The target was the Antitoxin SocA-like Panacea domain-containing protein from Flavobacteriales.

Target sequence: MYNCFDIAKELLKFAKEDAVHMGTMKLLKLTYISHGYYLGFKGKPLFSNEVQAWKYGPVIPELYHVTKRFGSRSVDLEIVNLYSENNLNETDKKFLKIIWNNYKKYNGLQLSSKTHEKNTPWDLVYNKVHYKTIDNSVIEEYYKKIISDRKQHAA

Starting minibinder sequence: SEEEDEAALARLPPKLRRQARAVRKMEEIIWAMMELEDRGMSDDDMAEFAALEEEWERVFRQAFGVRDLTKENMERARRRHRQALERVEAAQ

Structure prediction before any mutation:
Amino acid sequence: MYNCFDIAKELLKFAKEDAVHMGTMKLLKLTYISHGYYLGFKGKPLFSNEVQAWKYGPVIPELYHVTKRFGSRSVDLEIVNLYSENNLNETDKKFLKIIWNNYKKYNGLQLSSKTHEKNTPWDLVYNKVHYKTIDNSVIEEYYKKIISDRKQHAA
Amino acid sequence: SEEEDEAALARLPPKLRRQARAVRKMEEIIWAMMELEDRGMSDDDMAEFAALEEEWERVFRQAFGVRDLTKENMERARRRHRQALERVEAAQ
């Protein structure tokens, strides 16, 4: 199991390779989305860090606190690398690259909007329970359903 | 880098460049609101939060020409902006 900085590091490398702007909002939301799809496809968490429901969508507080200094500017890979503990294996890099290729076209505002829509994991927690944590089981259930729905329509 | 980011923006047609800068500004505003939420939302923080929401709406309206900020209208504006960016990138 990785930490969120291991994932963020790889996403920043992909962004650099593709010359895509990676501000703090986009990085936060893509890291969350990657975790969601990994739960949905693999049935296990991609990273161990907590996910919380904030006003404008899911947040990984540990990632937020480290990267908030960059604001809308491109997040510095070197700073994120200081907190990364592990490299992704080749299978997980390929998985993450697929997520990246499907989502790299969206800016941070679009990703924020997509992750706090009605019936998302965020919606089930925000202002509806006494805690902020979005449990992995809630995230997994949602992403399993998305994956299943896409398989039905693609067939 | 900041220099690479600015160079990329400078290549955009003027309208798309203004919209891209507005998106960055709106992300900064949401960032500021997240800072208030993280520190506990005192009474003064709640007033600042409300002012930031008003500023966010003002920036969106100006950049995208949307008067009524319904979810549908905002999603349509963002989609058109993304599609316009894709067309410019494909032409290069």
């Amino acid at each position: 199991m990785y930490n969120c900085f291991d994932i963020a590091k790889e996403l920043l490398k992909f962004a650099k390779e593709d010359a895509v702007h990676m501000g703090t909002m986009k990085l936060l939301k893509l890291t969350y989305i990657s975790h969601g799809y990994y739960l949905g496809f693999k049935g296990k968490p991609l990273f161990s860090n907590e996910v919380q429901a904030w006003k404008y969508g899911p947040v990984i507080p540990e990632l937020y606190h480290v990267t908030k200094r960059f604001g809308s500017r491109s997040v510095d890979l070197e700073i994120v690398n200081l907190y990364s503990e592990n490299n992704l294996n080749e299978t997980d890099k390929k998985f993450l690259k697929i997520i990246w290729n499907n989502y790299k076209k969206y800016n941070g505002l679009q990703l924020s909007s997509k992750t706090h829509e009605k019936n998302t994991p965020w919606d089930l927690v925000y202002n509806k329970v006494h805690y902020k944590t979005i449990d992995n089981s809630v995230i997994e259930e949602y992403y399993k359903k998305i994956i299943s729905d896409r398989k039905q329509h693609a067939a | 880098s900041e220099e690479e980011d600015e160079a990329a923006l400078a290549r955009l047609p003027p309208k798309l460049r203004r919209q891209a800068r507005a998106v960055r500004k709106m992300e900064e505003i949401i960032w500021a609101m997240m800072e208030l939420e993280d520190r506990g939302m005192s009474d003064d923080d709640m007033a600042e939060f409300a002012a930031l929401e008003e500023e966010w709406e003002r920036v969106f309206r100006q950049a995208f020409g949307v008067r009524d900020l319904t979810k549908e209208n905002m999603e349509r504006a963002r989609r058109r902006h993304r599609q316009a960016l894709e067309r410019v990138e494909a032409a290069q």

All structures and binding effects described here came from computer predictions rather than measurements.

## Variant 1: Glu37Arg

Glu37Arg was predicted to impair binding. In the starting design, this glutamate on binder helix 2 lay against target Trp54 and Lys55 and hydrogen-bonded to the Lys55 backbone. With arginine, the complex could not be modelled reliably. A longer, positively charged side chain probably suited the neighbouring lysine poorly.

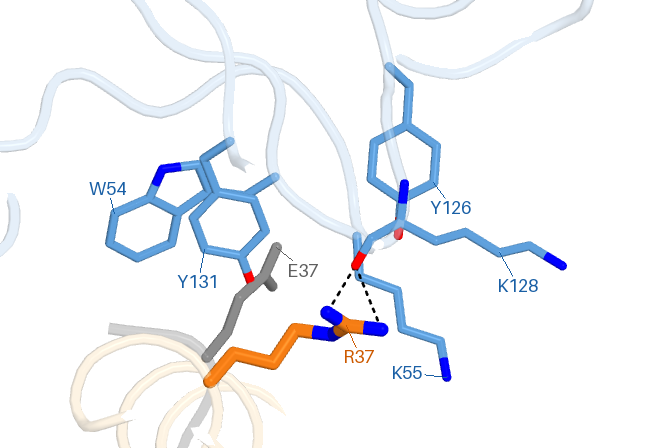
Glu37Arg near target Trp54, Lys55 and Tyr131, with the old side chain in gray, the new one in orange and target residues in blue. The close-ups each come from a single predicted structure, whose polar contacts are dashed; some don't hold up in repeat predictions, and the text doesn't count them.

## Variant 2: Glu28Pro/Arg79Gly

Glu28Pro/Arg79Gly scored about level with the starting design and was not kept. Proline gave up the glutamate's contacts with target Gly71 and Ser72, while glycine removed a glancing contact between binder helix 4 and target Gln110. The binder shifted, losing some other contacts but gaining packing against target Met25 and Lys55, which may have compensated.

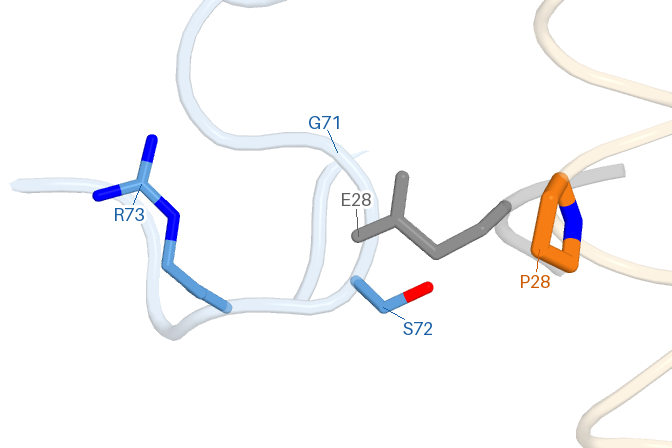
Glu28Pro beside target Gly71, Ser72 and Arg73.

## Variant 3: Ala90Glu

Ala90Glu left predicted binding essentially unchanged. Neither side chain at this site near the end of helix 4 made lasting contact with the target, which likely explained why the added charge mattered so little.

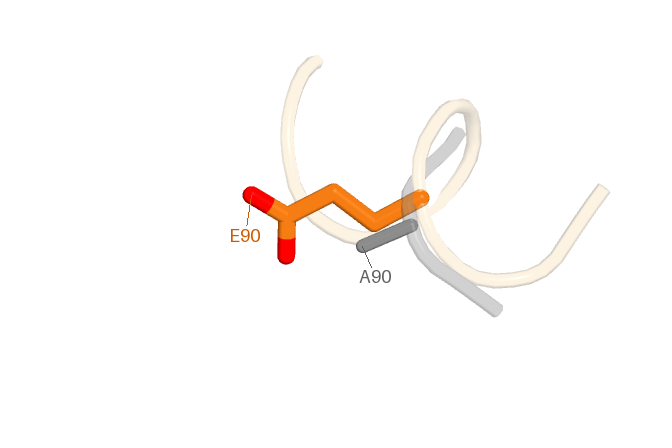
Ala90Glu, with no target residue near enough to be drawn.

## Variant 4: Glu2Asp

The predicted effect of Glu2Asp was neutral. On helix 1, the glutamate had no stable partner, and aspartate only grazed target Arg73. Elsewhere, the salt bridge from binder Glu53 to target Lys55 and the contact of binder Val23 with target Asn107 disappeared at no evident cost.

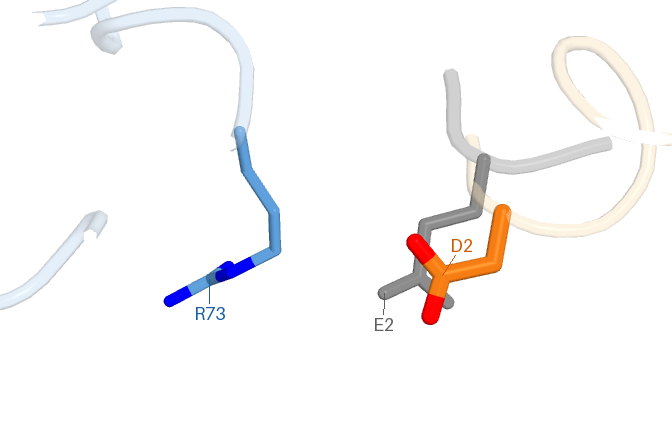
Glu2Asp near target Arg73, with the old binder overlaid on the new pose.

## Variant 5: Glu35Tyr

With Glu35Tyr, predicted binding was weaker than for the starting design. The original helix 2 residue formed a backbone hydrogen bond with target Tyr64, and the variant gave no trustworthy arrangement to compare. Since tyrosine has the same backbone, its bulky ring or the loss of negative charge near target Lys68 was a plausible cause.

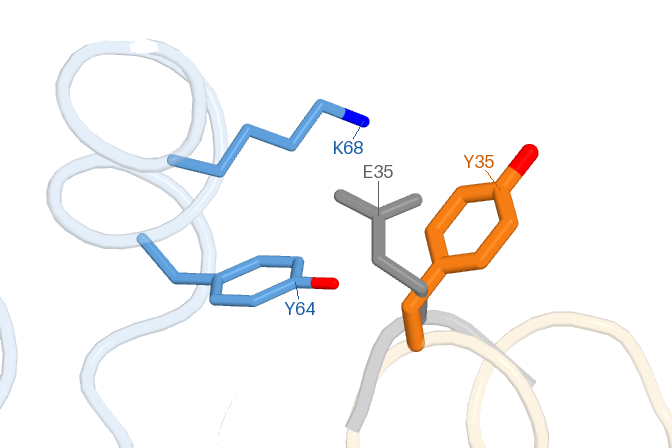
Glu35Tyr with target Tyr64 and Lys68.

## Variant 6: Glu28Thr/Glu37Tyr

Glu28Thr/Glu37Tyr scored below the starting design. Both glutamates had hydrogen-bonded to target loops, binder Glu28 at Ser72 and binder Glu37 at Lys55. The variant's placement on the target was uncertain, and the loss could not be assigned to either substitution alone.

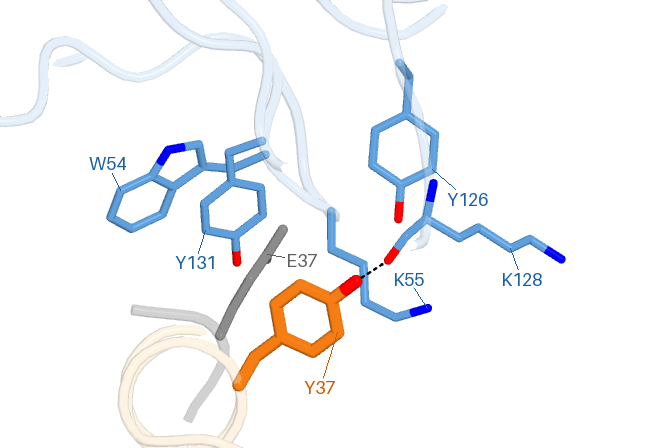
Glu37Tyr among target Trp54, Lys55, Tyr126, Lys128 and Tyr131.

## Variant 7: Arg24Val/Glu35Tyr

Arg24Val/Glu35Tyr was expected to hurt binding. Valine's side chain could not supply the hydrogen bond that binder Arg24 had made to target His21, though no dependable model showed the new contacts. Glu35Tyr had already been unfavourable alone, so the valine's share remained unknown.

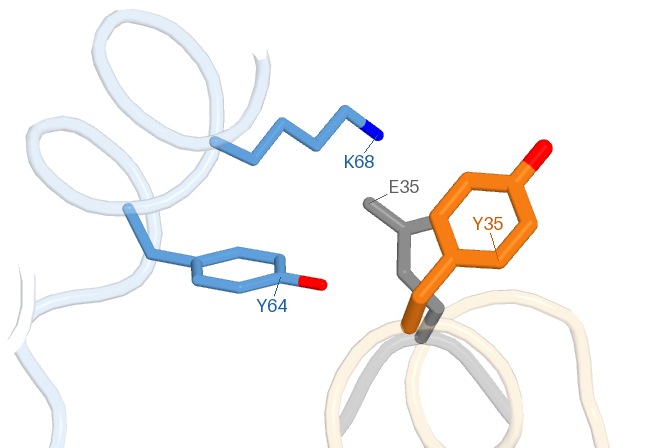
The Glu35Tyr substitution of this pair, near target Tyr64 and Lys68.

## Variant 8: Glu2Gln

Glu2Gln made no appreciable difference to predicted binding, and the starting design remained the running best. Unlike glutamate, glutamine rested against target Arg73. Meanwhile, binder Trp31 traded target Lys68 for Met25, and binder Glu53 lost its hydrogen bond to target Tyr56. An extra contact at the edge thus brought no net benefit.

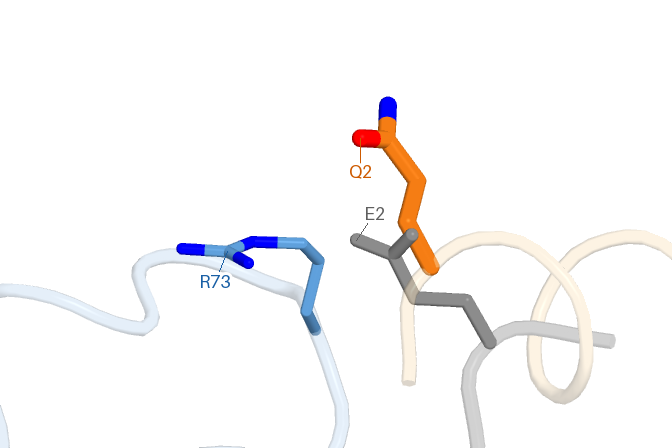
Glu2Gln next to target Arg73.

## Variant 9: Trp31Leu

Trp31Leu was predicted to improve binding greatly and became the running best. From the middle of helix 2, tryptophan had touched target Thr24, Tyr64, Lys68 and Gly71. Leucine kept target Thr24 and Gly71, gave up the other two and added Met25.

The smaller hydrophobic side chain probably fitted this space more comfortably than the rigid indole ring. Reaching target Met25 was unlikely to be the whole explanation, because tryptophan had also done so in several neutral variants.

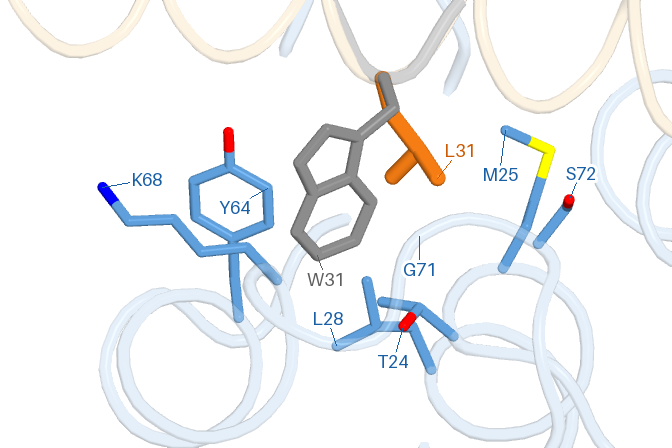
Trp31Leu among target Thr24, Met25, Tyr64, Lys68 and Gly71.

## Variant 10: Glu37Tyr

Added to the Leu31 design, Glu37Tyr had a strongly negative predicted effect. Tyrosine lay against target Lys55 and Tyr131 but lost the glutamate's contact with target Trp54 and its hydrogen bond to the Lys55 backbone. Binder Asp38 also lost target Tyr64 and His65, and binder Glu53 its bond to target Tyr56. Together with the arginine result, this suggested that larger, non-acidic side chains unsettled the whole patch.

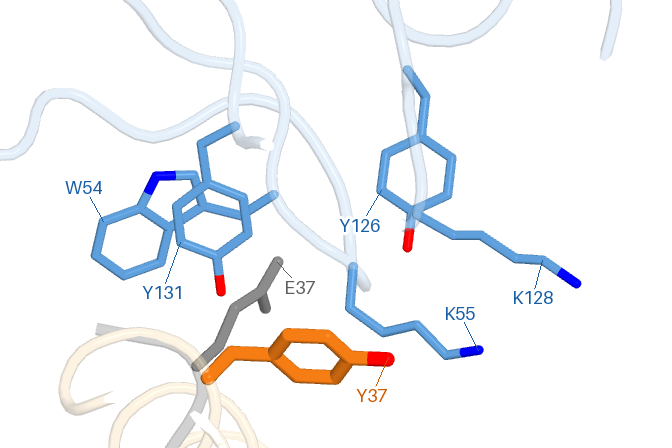
Glu37Tyr and nearby target residues, including Trp54, Lys55 and Tyr131.

## Variant 11: Met26Tyr

Met26Tyr scored far below the running best. Both side chains at this helix 2 position touched target Leu109, so the direct contact did not explain the drop. However, binder Val23 lost target Asn107, and binder Arg82 moved away from target Lys105 and Tyr106. The stiff ring may have kept the binder from settling against this stretch.

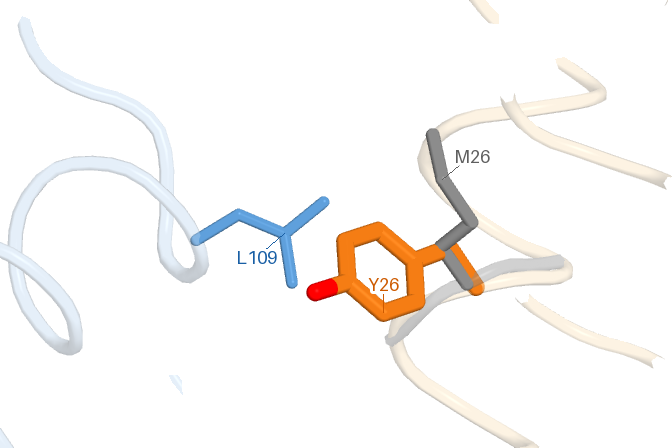
Met26Tyr beside target Leu109.

## Variant 12: Arg79Glu

Predicted binding was stronger with Arg79Glu, which joined Trp31Leu in the running best. Arginine had held no persistent target contact in the Leu31 design, whereas glutamate hydrogen-bonded to target Gln110. Binder Arg82, a turn further along helix 4, now met Gln110 too. A carboxylate is a good acceptor for a glutamine amide, and this pairing may have steadied the helix.

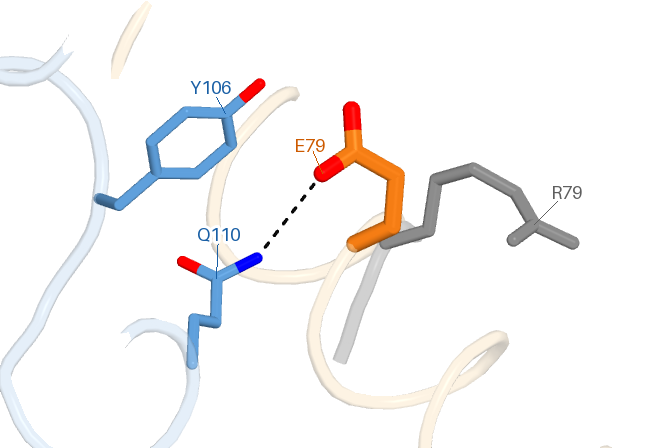
Arg79Glu with target Tyr106 and Gln110.

## Variant 13: Arg82His

Arg82His was predicted to impair binding. Arginine had stretched across target Lys105, Tyr106 and Gln110, while histidine engaged only Lys105, through packing and a hydrogen bond to its backbone. The bond from binder Glu79 to target Gln110 also vanished. Arginine's reach apparently outweighed any repulsion from the target lysine.

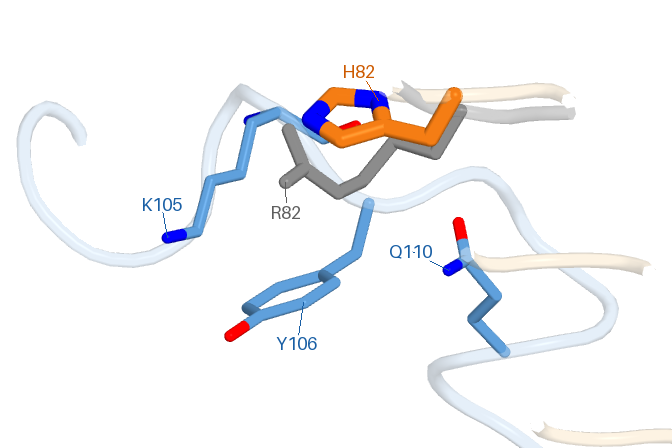
Arg82His near target Lys105, Tyr106 and Gln110.

## Variant 14: Met26Gln/Phe49Trp

Met26Gln/Phe49Trp scored roughly the same as the running best and was not carried forward. Glutamine, flexible and similar in size to methionine, preserved the contact with target Leu109. On helix 3, tryptophan kept phenylalanine's contact with target Lys55 and added Tyr56, which lost its hydrogen bond to binder Glu53. Both substitutions may have been tolerated, or their effects may have cancelled.

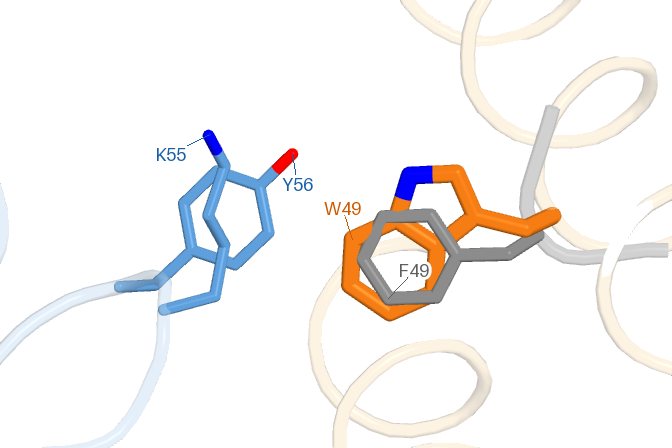
Phe49Trp alongside target Lys55 and Tyr56.

## Variant 15: Glu79Met

The predicted effect of Glu79Met was negative. Methionine lost the hydrogen bond to target Gln110 and found no stable partner, while binder Arg82 lost its packing against target Tyr106 and Gln110. This supported the idea that binder Glu79 and Arg82 held each other in position.

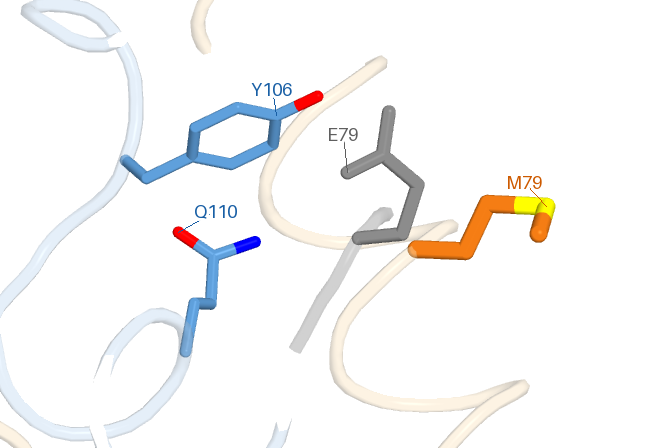
Glu79Met near target Tyr106 and Gln110.

## Variant 16: Asp5Gln/Arg24Leu

Asp5Gln/Arg24Leu gave weaker predicted binding than the running best. On helix 1, aspartate had hydrogen-bonded to target His21 and Ser74, but glutamine retained only His21. Leucine kept the arginine's packing against target Ser72 while losing His21 altogether. The thinner polar network was a likely cause, though neither substitution was tested separately.

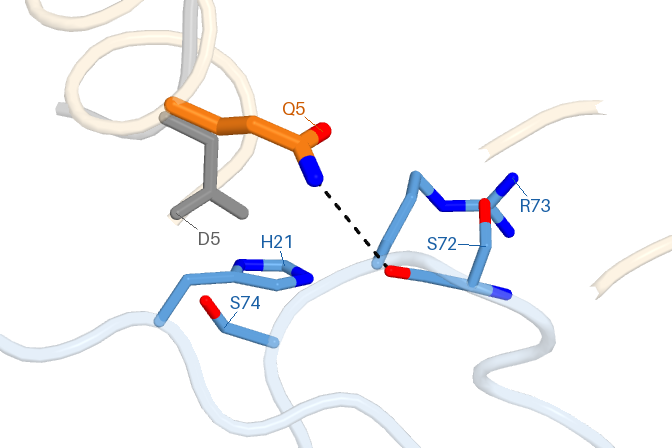
Asp5Gln with target His21, Ser72, Arg73 and Ser74.

## Variant 17: Glu28Asp/Arg78Leu

Glu28Asp/Arg78Leu was expected to help binding, and both substitutions were kept. The shorter aspartate preserved hydrogen bonding to the side chain and backbone of target Ser72 but no longer touched Gly71. On helix 4, leucine retained target Gln110 and exchanged the arginine's hydrogen bond to target Ser113 for hydrophobic contact with Leu109.

Binder Lys71 and Glu75 took over bonding to target Ser113, and binder Arg24 gained a backbone hydrogen bond with target Ser72, although binder Leu31 lost target Met25. Either a closer fit at the loop or better nonpolar packing could have produced the gain.

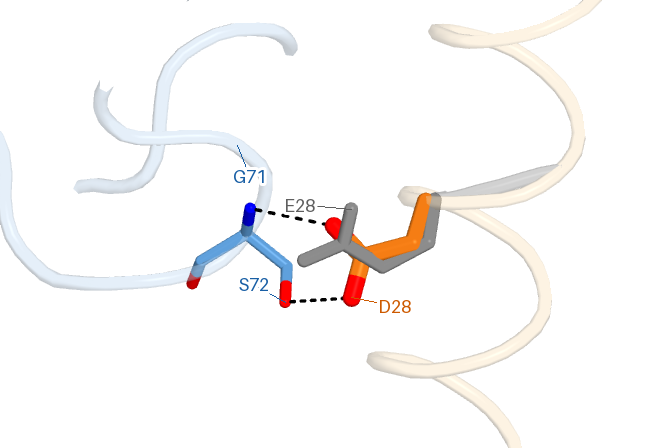
Glu28Asp beside target Gly71 and Ser72.

## The overall best design

The best design carried Glu28Asp/Trp31Leu/Arg78Leu/Arg79Glu, and its predicted binding was far stronger than that of the starting design.

Final sequence: SEEEDEAALARLPPKLRRQARAVRKMEDIILAMMELEDRGMSDDDMAEFAALEEEWERVFRQAFGVRDLTKENMERALERHRQALERVEAAQ

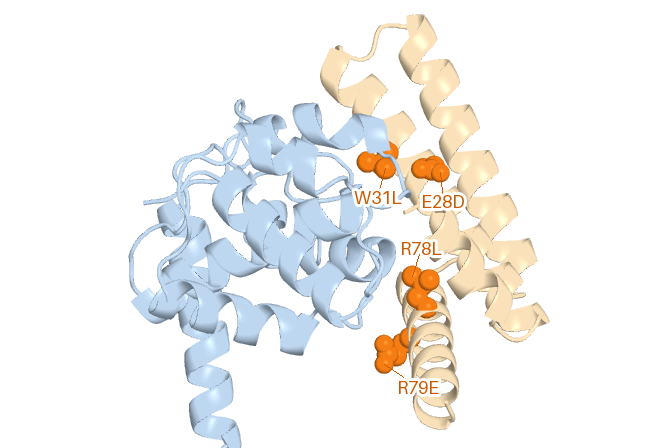
The whole final complex, with the target in pale blue, the binder in pale orange and side chains that differ from the start as orange spheres.

## What this target wants from a binder

Binder helix 2 carried most of the modelled interface. At position 31, facing target Thr24 and Gly71, the predictions strongly favoured leucine over tryptophan. At position 26 they favoured a slim, flexible side chain against target Leu109. Binder Ile30, Met33 and Met34 covered target Met25, Trp54, Tyr56 and Tyr64, but were never varied.

Around this hydrophobic core, the predictions favoured acidic residues: binder Glu37 at the target Lys55 backbone, and binder Glu35 near target Tyr64 and Lys68, the latter its salt-bridge partner in the final model. They also favoured keeping the polar binder pair Asp5 and Arg24 near target His21. On helix 4, the preferred arrangement was Glu79 bonding to target Gln110, with the long binder Arg82 alongside. Binder Asp28 and Leu78 were supported only as a pair.

The substitutions tried at binder positions 2 and 90 made little difference. The predictions favoured avoiding bulky aromatic rings at binder positions 26, 31, 35 and 37, arginine at 37, methionine in place of Glu79, and histidine in place of Arg82.